The target is the GreA/GreB C-terminal domain-containing transcription elongation factor protein from Candidatus Woesebacteria.

Target sequence: MTKERINELLVFLEVEIQKAKENAKKTDEASKFIVTGPSQSGDKYHAQNAASLAQSYVNRLEELKLEISSAKDGVSQVAEPESFIEIEYEDKSTLEFYLVDNAVSLTRFLFISKDSPLGLALIGKKVGDSFSYELEENSSKRKFSGKILLIE

Starting binder sequence: MSELVEKYRDKLREYGRELYIFAKITGAVPEFDVDADMYVDGLMEIPYDKIPEKYREIFEELDNLPPEERRKAAREIAEIFSEVFEELKNQ

Predicted starting complex, target first:
């Protein structure tokens, strides 16, 4: 992954981490103000659960930031964690994303888990290589295929 | 419920189903339970070219709302997506 992409992601992730920490602090403080009684015990339980999840989300963002900060500086030769990838599906639609170990859902940048169906189909492949994967949805299977346009 | 969300409820549910399939393919699962406000912020910042053409007009109309109404509608959209995800997880 290029140095420019690494720096862009680190700046972005630091902002997102601060937002997540602020939310985790607010959620934790809210869980402490809920009055505990027979009719309100469920509300306190839900508030405590929300606070724990908010902290876990901060931890996951920090793991992703650590992964990106440790990424190899330079254009990747193969699809591997800490690479930027562009693919084209058979219908000519395209998708660009960062392949990573520690995927977190964020709206500005797409992070794809190395262990996801798409990630597994790409690992070890090179520009120009074809890929395919299946997704089982209820009782039916959907097939997806395409080729790798770019790896950085 | 916002007039925008009532107008587009069926399309928003359809988009939510596509987002669910995308989350399964990519492993990038939204954290609706963690912080709806962070997800809502993302919805209001998403570039139109990252939104399928079929759904873009909804987000164009969202961006034209006054700030308080825009954020309320975005939260309602996030709630629709969360509901769709829960329905599909339980099937």
């Amino acid at each position: 992954m290029t140095k420019e992409r690494i720096n862009e992601l680190l700046v972005f992730l630091e902002v997102e981490i601060q937002k997540a920490k602020e939310n985790a602090k607010k959620t934790d403080e809210a869980s402490k103000f809920i009055v505990t009684g027979p009719s309100q015990s469920g509300d306190k339980y839900h508030a405590q659960n929300a606070a724990s999840l908010a902290q876990s989300y901060v931890n996951r963002l920090e793991e992703l930031k650590l992964e990106i900060s440790s990424a190899k500086d330079g254009v990747s030769q193969v699809a591997e964690p800490e690479s930027f990838i562009e693919i084209e599906y058979e219908d000519k639609s395209t998708l660009e994303f960062y392949l990573v170990d520690n995927a977190v859902s964020l709206t500005r940048f797409l992070f794809i888990s190395k262990d996801s169906p798409l990630g597994l189909a790409l690992i070890g492949k090179k520009v120009g290589d074809s890929f395919s994967y299946e997704l089982e949805e209820n009782s039916s299977k959907r097939k997806f295929s395409g080729k790798i346009l770019l790896i950085e | 419920m916002s007039e925008l969300v009532e107008k587009y409820r069926d399309k928003l549910r359809e988009y939510g189903r596509e987002l669910y399939i995308f989350a399964k393919i990519t492993g990038a699962v939204p954290e609706f339970d963690v912080d709806a406000d962070m997800y809502v912020d993302g919805l209001m910042e998403i570039p139109y070219d990252k939104i399928p053409e079929k759904y873009r007009e909804i987000f164009e109309e969202l961006d034209n709302l006054p700030p308080e109404e825009r954020r309320k509608a975005a939260r309602e959209i996030a709630e629709i997506f969360s509901e769709v995800f829960e329905e599909l997880k339980n099937q």

All structures and changes in binding described here are computational predictions, and none has been confirmed by measurement.

## Round 1

The G27S + Y39Q variant is expected to bind far more weakly than the parent, here the starting design. Binder loop residue G27 lies close to target A103, S113 and S116, while Y39 in helix 2 grazes target T107. The variant cannot be placed reliably on the target, and these faint contacts do not explain so large a loss.

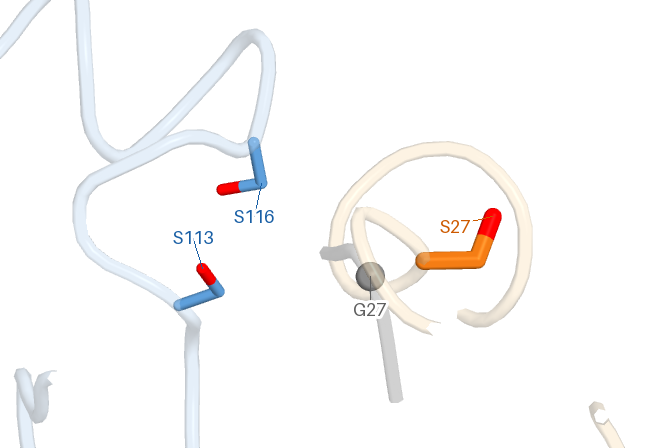
G27S is shown with target S113 and S116, with the old side chain in gray, the new one in orange and target residues in blue. In every panel, a dashed line is a polar contact in that particular model; the text goes by what most predictions agree on, which may be fewer bonds.

## Round 2

With K24F + T26I, predicted binding is greatly diminished. Both sites are in binder helix 1. K24 rests against target L135 and hydrogen-bonds to the E136 backbone, which a phenylalanine side chain cannot do. T26 contacts target I112 and bonds through its backbone to S113 and S116, an arrangement the larger isoleucine may disturb. The variant's position is uncertain.

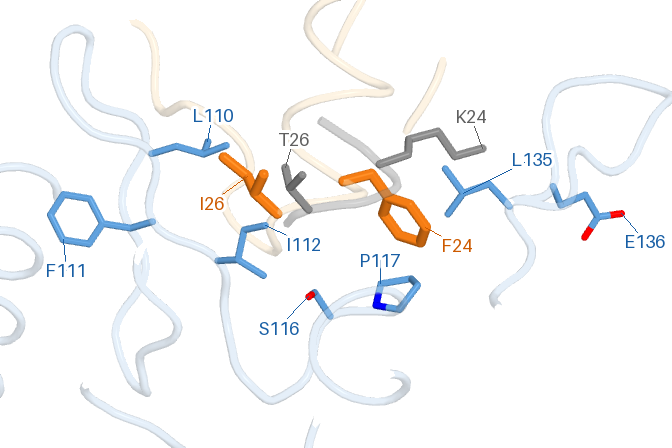
T26I and K24F are shown with target L110, I112, S116, L135 and E136.

## Round 3

The E31K + M38D variant is predicted to bind less tightly than the parent and has no well-defined binding mode. Binder loop residue E31 lies against target Y57 and forms a salt bridge with R60, so lysine probably replaces attraction with repulsion. In helix 2, aspartate puts a short, charged side chain where methionine covers target K19, A20 and Y57. Either mutation could be responsible.

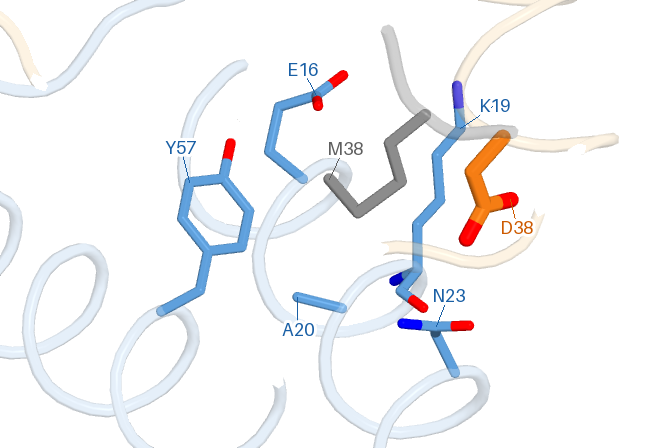
M38D is shown with target K19, A20, N23 and Y57.

## Round 4

After K50Y + Q91E, modelled binding moves downward relative to the parent. Binder K50, in a loop, only brushes target E96, and the terminal Q91 does the same with N138. The mutations make the binder more negative, but these marginal contacts offer no clear reason why the modelled complex becomes unreliable.

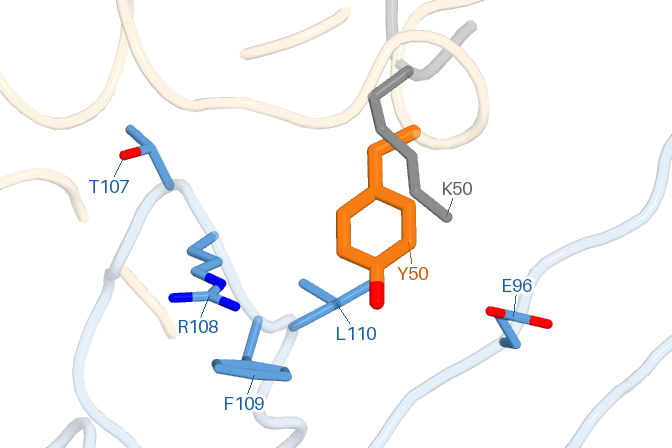
K50Y is shown with target E96, T107, R108 and L110.

## Round 5

Upon F22Y + T26I, the complex is predicted to form much less readily, and no dependable arrangement emerges. Binder F22, in helix 1, sits against target L95 and L110, a hydrophobic surface that may not suit tyrosine's hydroxyl. T26I has now appeared in two large predicted losses, which casts suspicion on it without separating it from its partners.

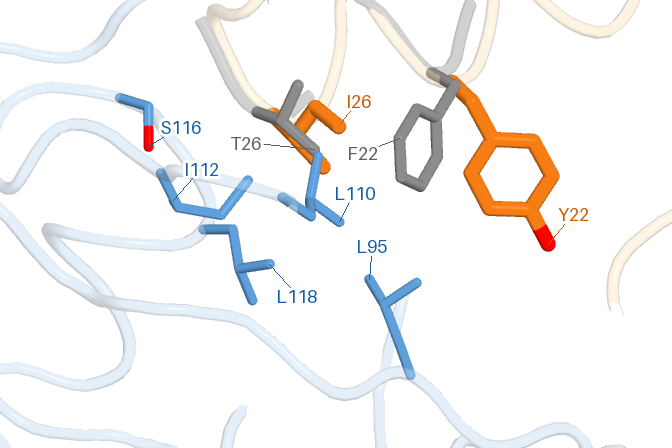
T26I and F22Y are shown with target L95, L110, I112, S116 and L118.

## Round 6

In the I25L + K50N variant, the binder's computed hold on the target is far weaker. Binder I25, in helix 1, nestles among target L118, Y133, L135 and F144, while its backbone bonds to S116 and L118. Leucine is similarly hydrophobic but branches differently, so shape may matter here. K50N also removes a positive charge near target E96, and the variant's geometry is too uncertain to apportion the loss.

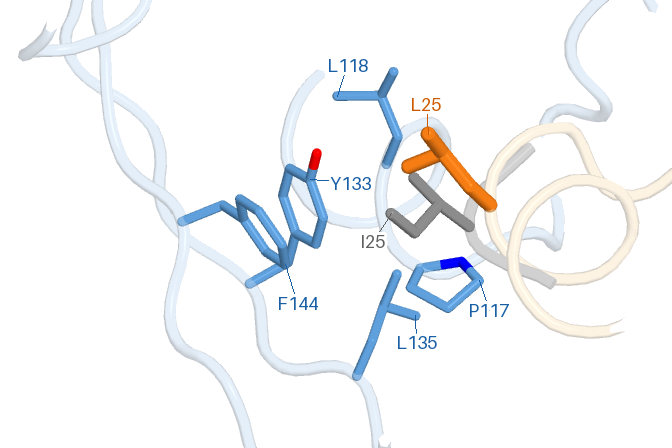
I25L is shown with target L118, Y133, L135 and F144.

## Round 7

The A28S + V34W variant is predicted to bind more weakly than the parent. Binder loop residue A28 contacts target S105, and V34 in helix 2 fits against L53, A54 and Y57 on a target helix. Serine adds polarity at the first site, and tryptophan may be too bulky for the second. No trustworthy placement is found.

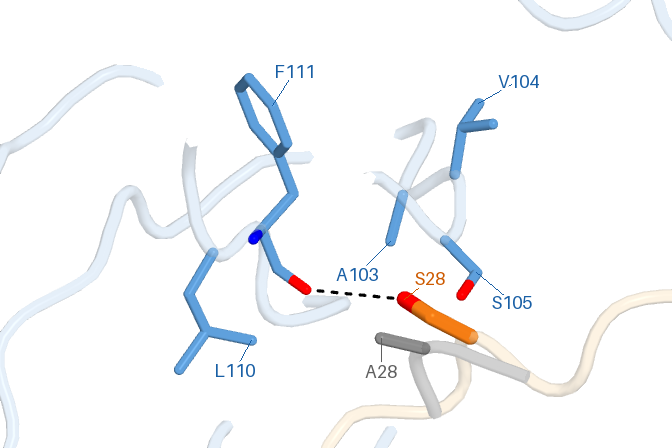
A28S is shown with target A103, V104, S105 and F111.

## Round 8

V34T + K50I sharply reduces predicted binding and leaves the binding mode unresolved. Threonine keeps roughly the shape of binder V34 but presents a hydroxyl to the largely nonpolar patch of target L53, A54 and Y57, which is probably unfavorable. K50I again removes the lysine near target E96, so that change may also contribute.

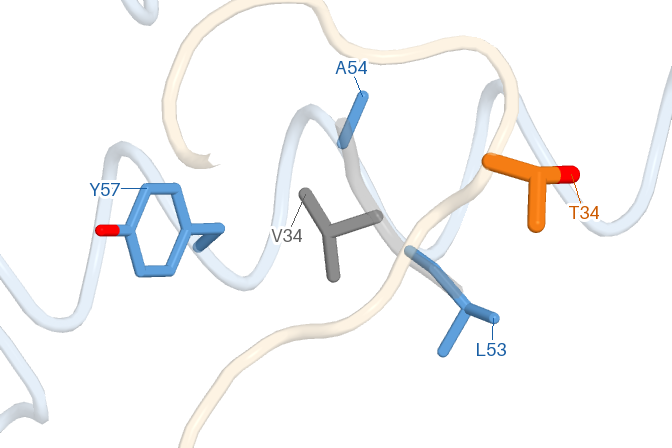
V34T, laid onto the parent's pose, is shown with target L53, A54 and Y57.

## Round 9

The K11L + G27A variant is predicted to bind far more tightly than the parent. Binder A27 now rests against target S116, which glycine only grazed, although the T26 backbone loses its hydrogen bond to that residue. Elsewhere, binder L43 gains contact with target E22 and N23, and P47 with T107.

Position 11, in helix 1, makes no lasting target contact as either lysine or leucine. Any effect there is presumably indirect, perhaps through the binder's own folding. Both mutations are carried forward in the new parent.

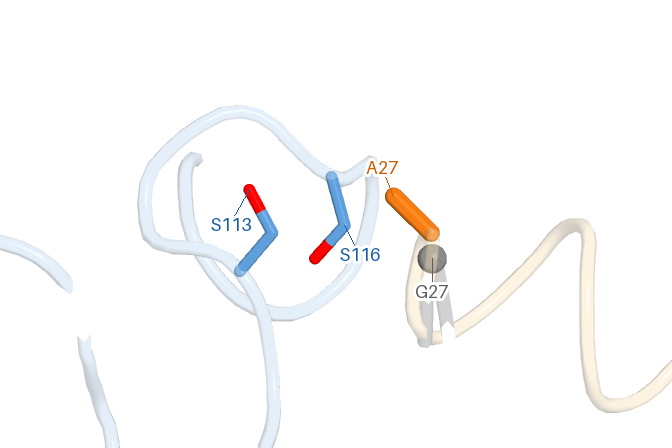
G27A is shown with target S113 and S116.

## Round 10

After M38R + L43E, modelled binding falls steeply, and the binder's position becomes uncertain. In the parent, binder M38 covers target K19, A20 and N23, and loop residue L43 lies against E22 and N23. The mutations put like charges near each other, arginine by target K19 and glutamate by target E22. Together with round 3, this suggests that the patch prefers uncharged, hydrophobic partners.

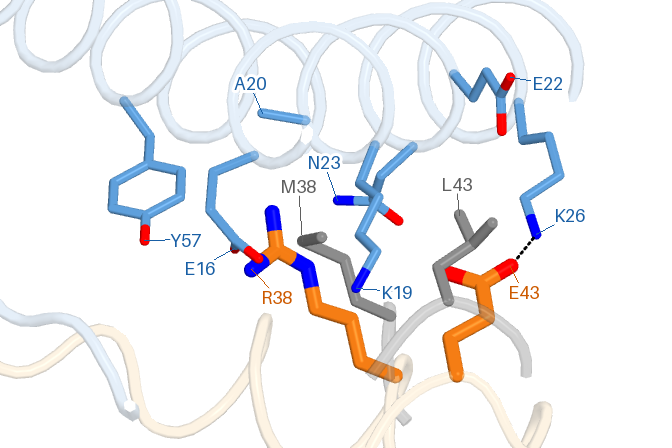
M38R and L43E are shown with target K19, A20, E22, N23 and K26.

## Round 11

Upon T26Y + V34G, the complex is expected to form far less readily. Tyrosine may crowd the site where binder T26 meets target I112 and bonds to the S113 backbone. Glycine removes the side chain that contacts target L53 and Y57, and may also loosen helix 2. These remain inferences, as the variant has no credible modelled position.

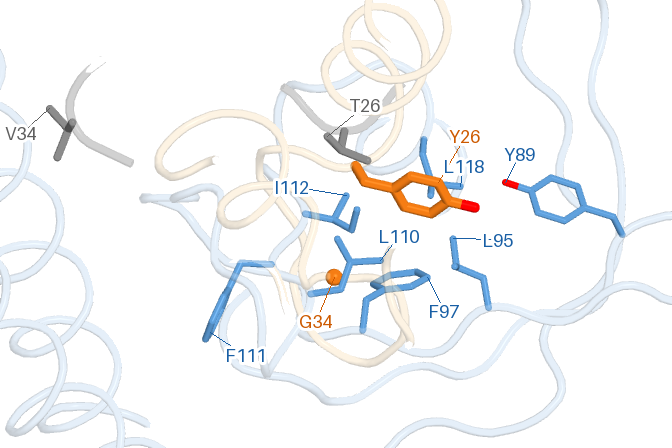
T26Y and V34G, laid onto the parent's pose, are shown with target L95, F97, L110, I112 and L118.

## Round 12

In the A27G + R75E variant, the binder's predicted hold on the target is stronger. The restored glycine again only skims target A103, S113 and S116, and the binder T26 backbone regains its hydrogen bond to S116. Position 75, in helix 4, has no persistent target contact before or after.

The recovered bond or the charge reversal could explain the gain. Alanine at position 27 is evidently not needed for the improvement over the start. This variant, which retains K11L, becomes the parent.

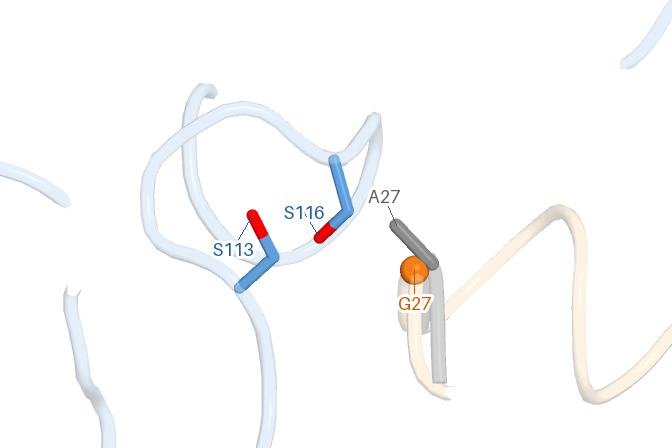
A27G is shown with target S113 and S116.

## Round 13

The K24R + P47E variant is expected to bind much more weakly than the parent. Binder R24 keeps the contact with target L135 and adds a hydrogen bond to the E136 backbone. Binder F22 gains contact with target L95, and the V34 backbone bonds to N23.

However, E47 loses proline's contact with target T107, binder L43 leaves E22 and N23, and M38 leaves N23. Proline may help hold this loop in place, and the new contacts apparently do not compensate for those lost.

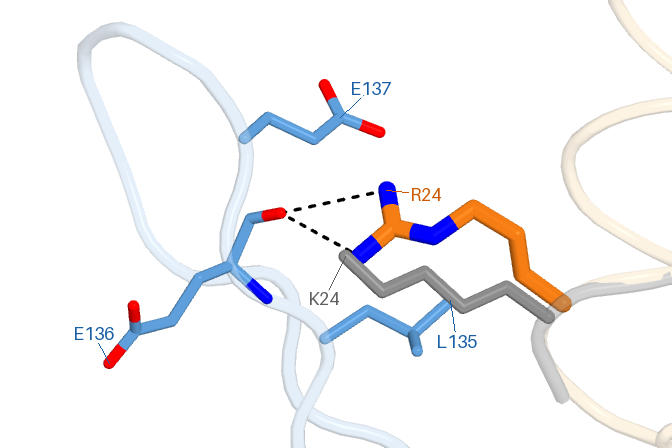
K24R is shown with target L135, E136 and E137.

## Round 14

T26D + A28E greatly diminishes computed binding, leaving no reliable model of the complex. Aspartate brings a charge against target I112, where binder T26 also makes backbone bonds to S113 and S116. Glutamate puts a longer, charged side chain where A28 meets target S105. The cost of burying these charges is a plausible cause.

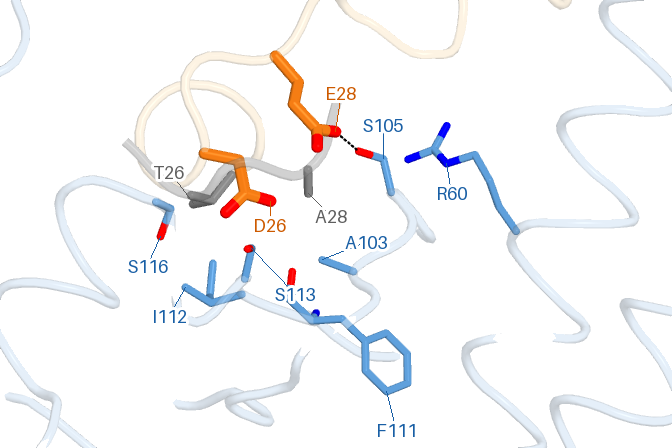
T26D and A28E are shown with target S105, I112, S113 and S116.

## Round 15

The I25H + P30N variant is predicted to bind far less tightly than the parent, and its placement is doubtful. Histidine brings a flat, polar ring into the hydrophobic site formed by target L118, Y133, L135 and F144. As in round 6, the fit of isoleucine may be hard to replace. Asparagine also removes the rigidity of binder P30, a loop residue that contacts target S105.

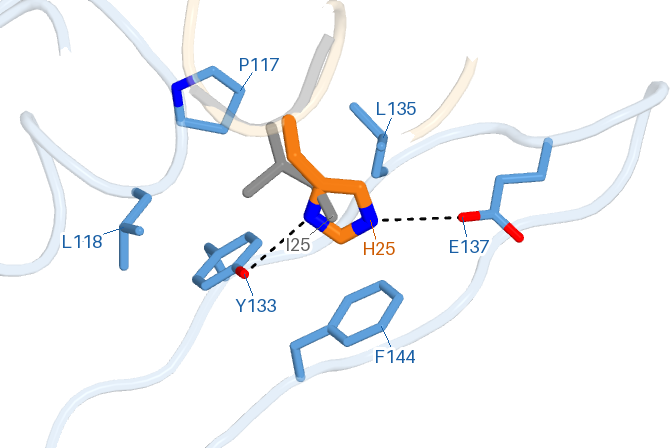
I25H is shown with target L118, Y133, L135 and F144.

## Round 16

After F22M + V34L, modelled binding drops far below that of the parent, with no settled binding mode. Methionine replaces the binder's aromatic ring against target L110, and leucine lengthens the side chain facing target L53 and Y57. Both remain hydrophobic, which suggests that shape matters at one or both sites.

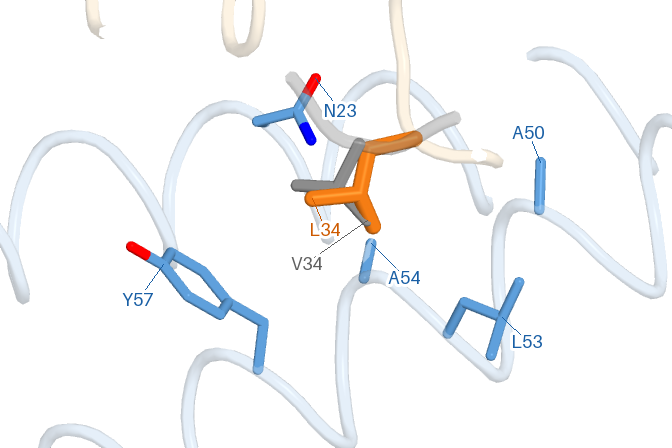
V34L is shown with target L53, A54 and Y57.

## The resulting design

The best design comes from round 12 and differs from the start by K11L + R75E. It is predicted to bind far more strongly, with a confidently modelled interface. Neither mutated residue contacts the target steadily, so their contributions are presumably indirect.

Final binder sequence: MSELVEKYRDLLREYGRELYIFAKITGAVPEFDVDADMYVDGLMEIPYDKIPEKYREIFEELDNLPPEERRKAAEEIAEIFSEVFEELKNQ

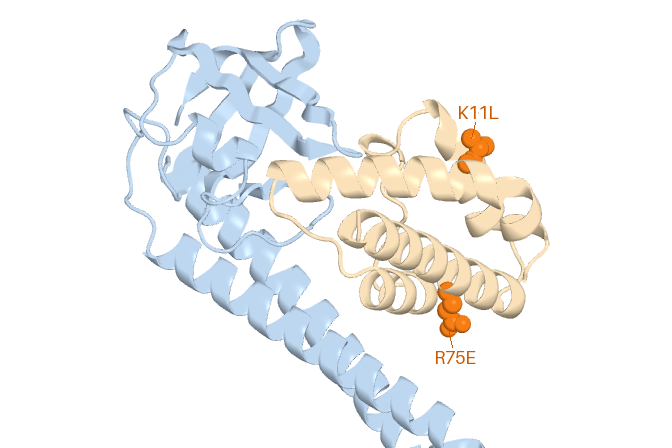
The final complex is shown with the target in pale blue, the binder in pale orange and the side chains that differ from the start as orange spheres.

## What the predictions favor

Because all mutations come in pairs, preferences at single positions are inferred. The predictions favor isoleucine at binder position 25 among target L118, Y133, L135 and F144, and a small, uncharged threonine at 26 against I112. The backbones of these two binder residues bond to target S113, S116 and L118. Around them, binder F22 covers target L110, K24 meets L135 and I21 meets E137. Glycine or alanine is accommodated at 27, while A28 and P30 lie against target S105.

On the target's helical face, the predictions favor valine at binder position 34 against L53 and Y57, and an acidic residue at 31 opposite R60. Hydrophobic M38 and L43 suit the target stretch from K19 to N23, with binder P47 reaching T107.

The changes to avoid are charges at binder positions 26, 28, 38 and 43, a positive charge at 31, and altered shape or polarity at 22, 25, 26 and 34, where even conservative substitutions accompany large predicted losses. The best predicted binding comes from keeping these contact residues and varying positions away from the interface.